A phenylalanine on a helix of the target, flanked by acidic and greasy side chains, is the landmark of this site. The target is a DUF4252 domain-containing protein from Savagea, and the binder is a helical miniprotein of 79 residues.

Target sequence: MKKLFISLFAFMFIAGCSPKTEGVDVVFPYFYFADLPIADIQEDFDHEPFEKIARNEQRQVVFTMPEERREQLEQQTYDNMSAFLDQDVSMSFQKIEHNEDYTEFTLHVEEQKYMNYQEENLLFVLLEDSVLHQVYSNKKPETIRTVATIVNEHGEEIQKITLADDNA

Starting binder: MFSFFFRQILKRLSEEQKEELEELLDEVENREEFKEYRKSDGSSKRNLLEELIILFFIAKRGGSSKEEIIEELREFVEK

The predicted pose of the binder on its target:
């Protein structure tokens, strides 16, 4: 009786862990990797064994990963955006407004500081996680879109960044 | 991770800034504690790079040394 229950329990653990290796596909919009060779992309992800990286017929890069890993990456990109929005790392950012899905941002900046400290580069940290969160949420690549509107201290738009494929 | 966005950041840097950032990237690639962190989680390499970028631009404002940036990054990975 006890040996049979132990064996059944161990079998259930093995069955729950083993069949995940081909997993799920997430598809990157074309703009993210553009025409980079797969070998270069693979090098960036060399510590993620068992993932398949290939291009589809639309020349979009497709990652194949365990569902658990997709969920971890989705959560991690969300946590990264939340942490960025809570940090005071900029000299120019007065306020960052965003939609519920973290795909549309309005940044209120002191214009001279924004330019002088090259803080568009800090913004790209946030915007990359916005794109990646959409990818790891398994959104269709043609629907992946991130927009940032930068307004100065007078309420004037000074920049608009749209990250999407051309046909989005 | 050398994503599209990181490559866009590199294009906007001066040659001096690129050299400084490349020295920091070499430290991240070669120090054992950073190697171990990159292997510990599926997103660890990207998170480490993002933190380095943030610290790099903070150093531009505050005059932090390479060694100070590396120490802050080490504290990040050891949390």

All structures here are predicted, and every binding outcome is computed from their interfaces rather than measured. Each variant is compared with the baseline, the best design so far. Mutations are always in the binder, and the residues they contact belong to the target.

What follows from mutating phenylalanine 2 to histidine, glycine 42 to histidine and phenylalanine 57 to tyrosine? Predicted affinity decreases. In the baseline, Phe2 in the opening loop rests on target Asp44, while on helix 4 Gly42 grazes Glu48 and Phe57 covers Asn121 and Leu122. Added polarity or bulk may disturb these spots, but the variant cannot be placed reliably.

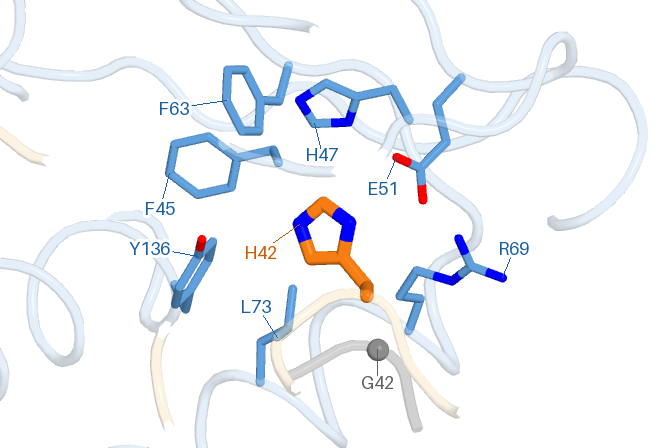
Glycine 42 to histidine near target Phe45, His47 and Arg69, with the old side chain gray, the new one orange and the target's residues blue. In every panel, a dashed line is a polar contact in that particular model; a bond that most other predictions lack is treated as absent in the text.

How do lysine 45 to histidine and arginine 61 to histidine fare on helix 4? They decrease predicted affinity, and the binding position becomes uncertain. Lys45 had hydrogen-bonded to the backbone of target Asp44, and Arg61 had reached Glu119 and the Val89 backbone. Histidine, shorter and mostly neutral, may fall short of these partners.

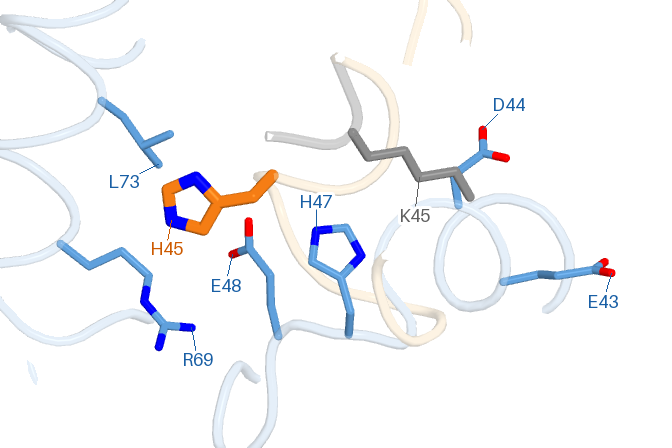
Lysine 45 to histidine, overlaid on the earlier pose, near target Glu43, Asp44 and Glu48.

What about serine 43 to leucine with isoleucine 54 to tryptophan, on the same helix? Predicted affinity decreases. Ser43 had touched target Gln76, and Ile54 had fitted against Val89 and Leu122. Tryptophan could be too large for that greasy patch, though no dependable complex emerges to show it.

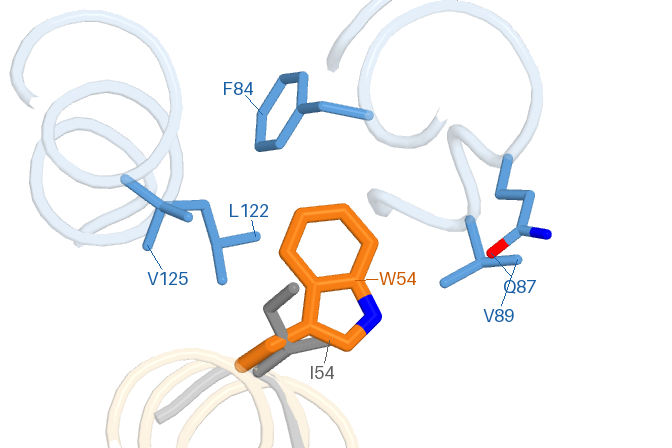
Isoleucine 54 to tryptophan near target Phe84, Val89 and Leu122.

What happens with arginine 46 to leucine, isoleucine 54 to methionine and phenylalanine 57 to tyrosine, all on helix 4? The variant shows a decrease in predicted affinity and no trustworthy placement. Leucine cannot reproduce the salt bridge from Arg46 to target Asp129, a plausible cost, but the other mutations also alter the packing around Leu122.

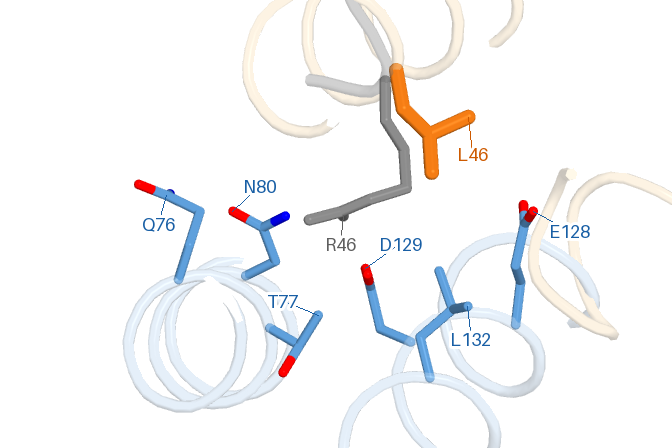
Arginine 46 to leucine, overlaid on the earlier pose, near target Glu128, Asp129 and Leu132.

Where do phenylalanine 4 to threonine, serine 43 to tyrosine, asparagine 47 to serine and arginine 61 to tyrosine lead? Predicted affinity decreases, so the starting design remains the baseline. Its contacts include Phe4 of helix 1 on target Tyr32, a hydrogen bond from Asn47 to Asn80 and a salt bridge from Arg61 to Glu119. With the new arrangement unresolved, no single mutation can be blamed.

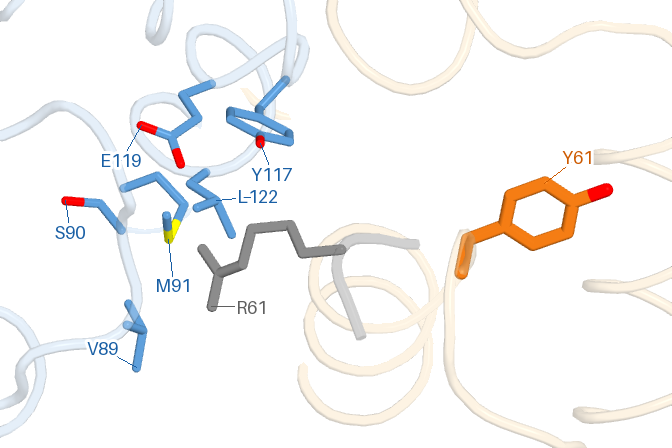
Arginine 61 to tyrosine, overlaid on the earlier pose, near target Met91, Tyr117 and Glu119.

What is the effect of arginine 12 to asparagine on helix 1 and glutamate 19 to lysine on helix 2? Predicted affinity increases, and both enter the baseline. Position 12 gives up a salt bridge with target Glu120 and packing on Phe124, but keeps its backbone hydrogen bond to Gln118 and adds a bond to Asn121. Binder Gln8 now meets Phe124. A compact amide may suit this polar edge, whereas position 19 has no lasting contact in either form.

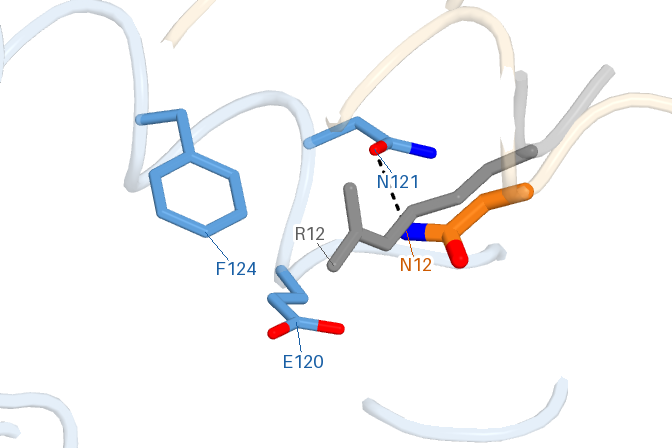
Arginine 12 to asparagine beside target Glu120, Asn121 and Phe124.

How does the binder respond to phenylalanine 2 to valine, arginine 7 to asparagine, asparagine 12 to glutamine and arginine 61 to glycine? Predicted affinity decreases sharply, with no settled binding position. Glycine removes the side chain that lay on target Met91 and Tyr117 and paired with Glu119. Phe2's packing on Leu36 and Asn12's bond to Asn121 are also at risk, while Arg7 had made only glancing contact.

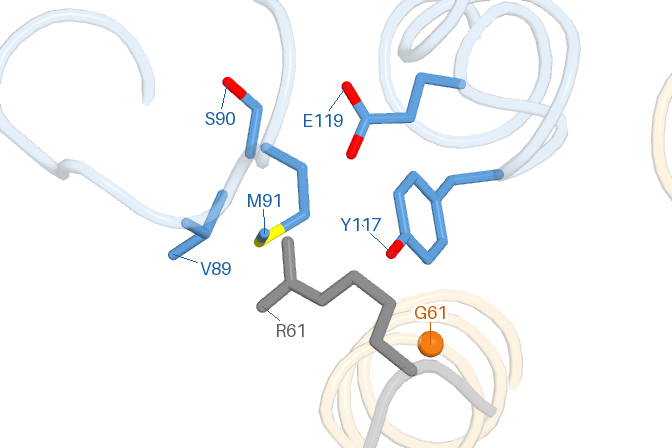
Arginine 61 to glycine, overlaid on the earlier pose, near target Met91, Tyr117 and Glu119.

What comes of serine 43 to glutamate, glutamate 50 to lysine, phenylalanine 57 to isoleucine and arginine 61 to tyrosine along helix 4? Together they increase predicted affinity and are carried forward. Glu50 had sat near the like charges of target Glu128 and Asp129, whereas Lys50 forms a salt bridge with Asp129, a likely benefit. Ile57 still covers Asn121 and Leu122, and Glu43 leans on Gln76 despite nearby Glu48. Tyr61 lies on Met91 and Tyr117 and hydrogen-bonds to Glu119, so its earlier appearance in a losing variant did not rule it out.

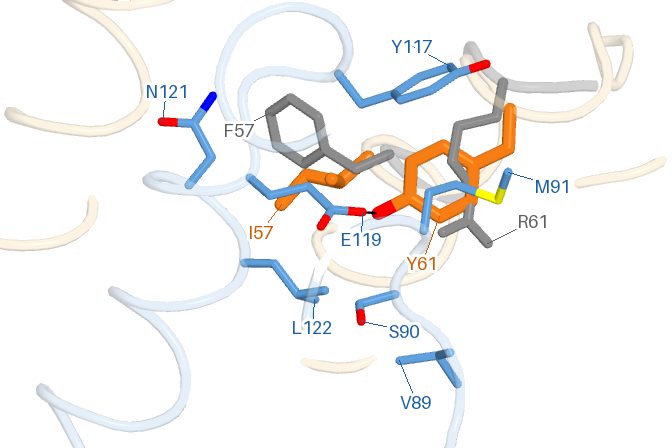
Arginine 61 to tyrosine and phenylalanine 57 to isoleucine near target Met91, Tyr117, Glu119 and Leu122.

What do isoleucine 9 to valine, glycine 42 to alanine and isoleucine 53 to valine do? Predicted affinity increases, giving a new baseline. Ala42 nestles against target Phe45 and Glu48 and gains a backbone hydrogen bond to Glu48; alanine also favors a helix more than glycine does. Val9 keeps Asn121 but leaves Phe124, and Val53 has no regular partner. On helix 1, binder Phe4 and Phe5 trade interactions with Tyr32 for backbone bonds to Glu128, so the gain may be shared.

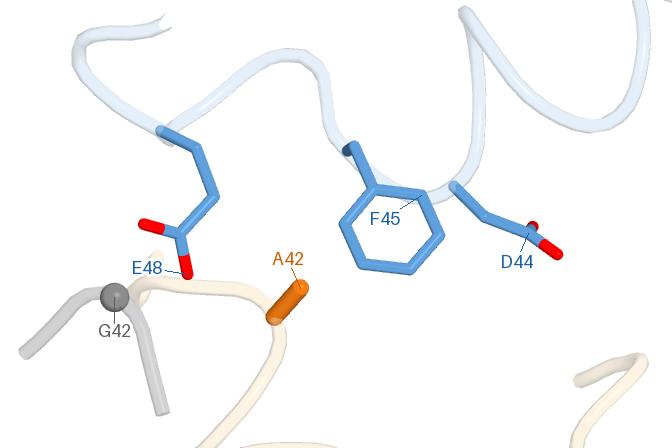
Glycine 42 to alanine, with the old binder overlaid on the new pose, near target Asp44, Phe45 and Glu48.

How does serine 40 to asparagine, in a loop, combine with arginine 46 to methionine? There is a large decrease in predicted affinity. Position 40 only brushes target His47 either way. Arg46, however, had bridged Glu128 and Asp129 while resting on Leu132, and uncharged Met46 holds none of them, making it the likelier cause.

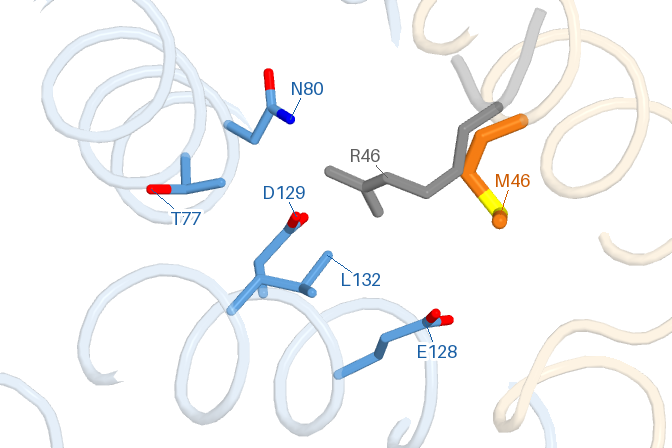
Arginine 46 to methionine near target Glu128, Asp129 and Leu132.

What results from phenylalanine 2 to tyrosine, glutamine 17 to asparagine, alanine 42 to valine and arginine 46 to asparagine? Predicted affinity decreases steeply. Val42 preserves alanine's contacts, but Tyr2 loosens from target Leu36, and Asn17 on helix 2 loses the bond to Gln118. Short, neutral Asn46 forms no salt bridges, and the binder's first residues lose their hydrogen bonds to Glu128. Neglect of this acidic patch probably contributes.

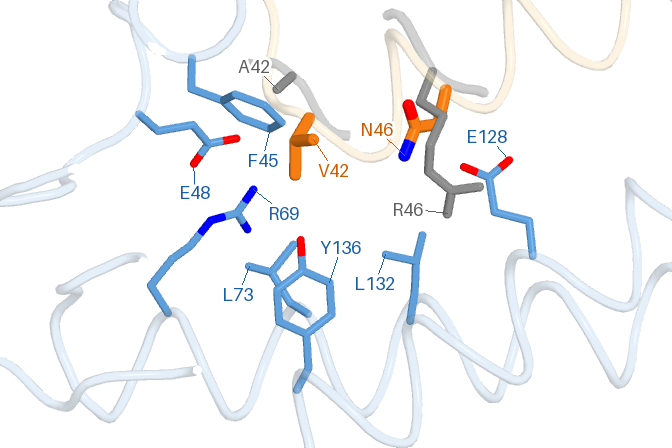
Alanine 42 to valine and arginine 46 to asparagine near target Phe45, Glu48, Glu128 and Leu132.

What about aspartate 41 to serine, glutamate 43 to aspartate and isoleucine 57 to methionine? Predicted affinity decreases. In the loop before helix 4, Ser41 escapes the like charge of target Glu48 but forfeits a salt bridge with Arg69. Asp43, perhaps too short, loses glutamate's packing on Leu73 and bond to Asn80. Met57 keeps Asn121 but exchanges greasy Leu122 for polar Gln118.

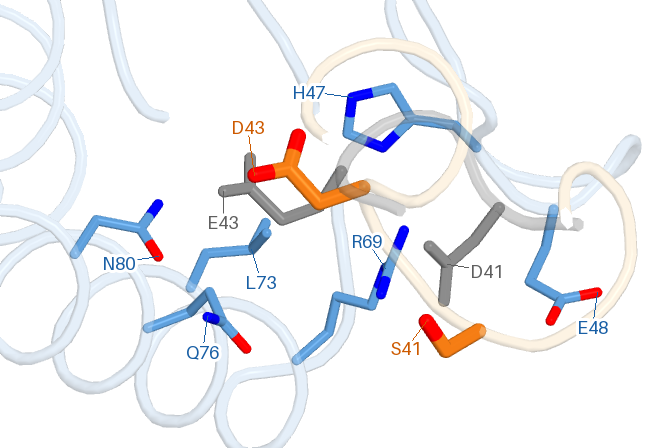
Glutamate 43 to aspartate and aspartate 41 to serine near target Glu48, Arg69, Leu73 and Asn80.

How do glutamate 43 to valine and arginine 46 to tyrosine compare with the baseline? They bring a large decrease in predicted affinity. Val43 touches target Leu73 and Gln76 but cannot hydrogen-bond to Asn80. Tyr46 still reaches Leu132 and bonds to Glu128, yet the salt bridges vanish. Every replacement of Arg46 has come in a losing variant, which suggests its charge matters, although none is made alone.

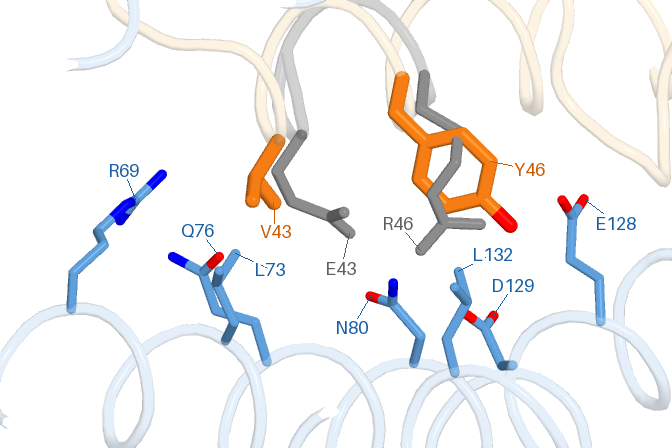
Glutamate 43 to valine and arginine 46 to tyrosine near target Leu73, Asn80, Glu128 and Asp129.

What happens when glutamine 8 to glutamate accompanies aspartate 41 to serine? Predicted affinity decreases greatly. Ser41 again drops the salt bridge with target Arg69. Glu8 on helix 1 stays on Phe124 but brings negative charge to an aromatic face in an acidic neighborhood. Either could hurt, and the contacts do not fully explain so large a loss.

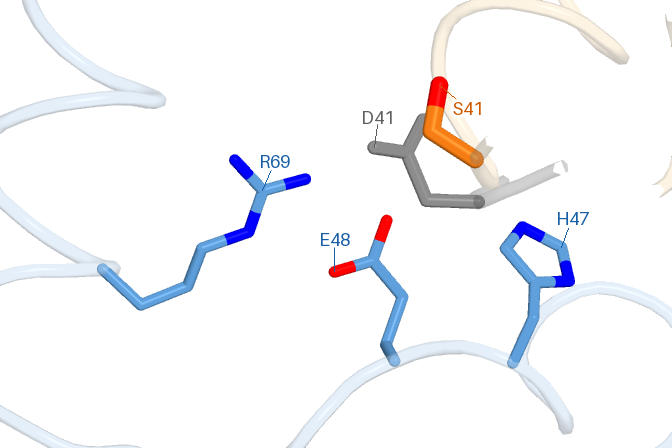
Aspartate 41 to serine near target His47, Glu48 and Arg69.

What follows from phenylalanine 5 to histidine, glutamine 17 to serine, aspartate 26 to glutamate and lysine 60 to isoleucine? Predicted affinity increases, and the baseline takes all four. His5 retains the ring's packing on target Phe124, Val125 and Glu128 while adding a hydrogen bond to Glu128. Ile60 on helix 4 meets Tyr117 and Gln118, where lysine had no consistent partner, and binder Met1 gains contacts around Phe33 and Asp44. These gains apparently outweigh losses such as position 17's bond to Gln118. Position 26 stays out of the interface.

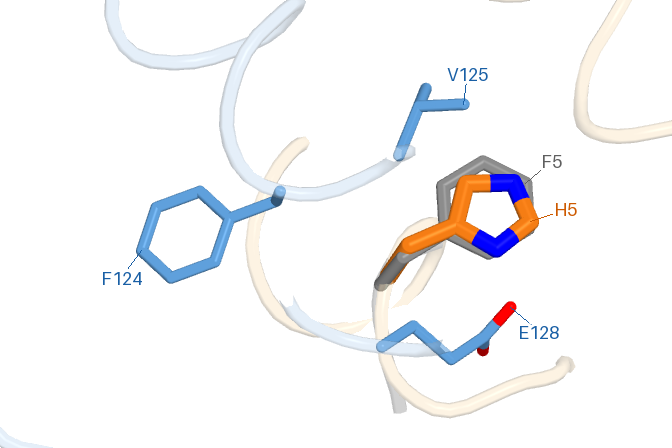
Phenylalanine 5 to histidine beside target Phe124, Val125 and Glu128.

What is the effect of glutamine 8 to leucine with serine 14 to aspartate? The pair increases predicted affinity and is kept. Leu8 offers target Phe124 a nonpolar partner, and binder Val9 and Asn12 also close onto that ring. In the loop after helix 1, Asp14 hydrogen-bonds to Gln118, which serine had not engaged. Binder Asp41 loses its salt bridge with Arg69, so that pairing appears dispensable here.

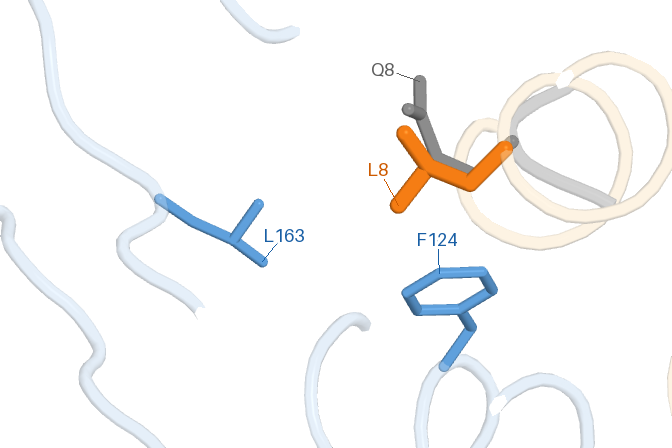
Glutamine 8 to leucine near target Phe124 and Leu163.

This variant is the best overall, with a confidently modelled interface and predicted affinity far above that of the starting design.

Final binder: MFSFHFRLVLKNLDEESKKELEELLEEVENREEFKEYRKSDAESKRNLLKELVILFIIAIYGGSSKEEIIEELREFVEK

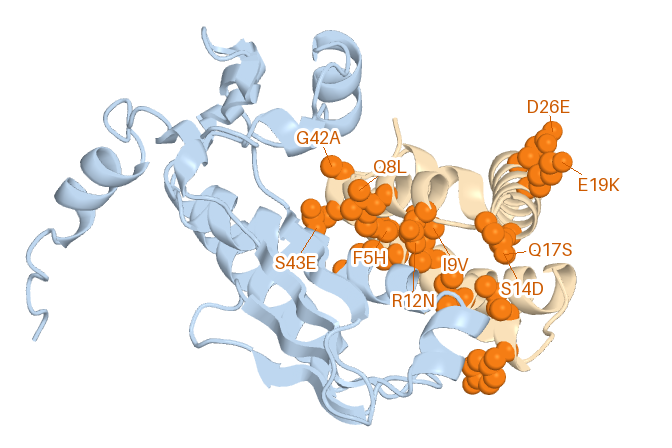
The whole final complex, with the target pale blue, the binder pale orange and side chains that differ from the start as orange spheres.

The predictions favor positive charge facing target Glu128 and Asp129, supplied by binder Arg46 and Lys50, with His5 hydrogen-bonding to Glu128. They favor nonpolar cover for target Phe124 from Leu8 and Val9, and short polar side chains at binder positions 12 and 14 for Glu120, Asn121 and Gln118. Along helix 4, isoleucines at 54, 57 and 58 suit the target's Val89 and Leu122 patch, Ile60 and Tyr61 cover Tyr117, and a small Ala42 fits against Phe45.

Because the mutations come in groups, the cautions are inferences. The predictions argue most consistently against losing the charge at binder position 46, and more tentatively against an acid at 8, serine at 41, tryptophan at 54 or glycine at 61.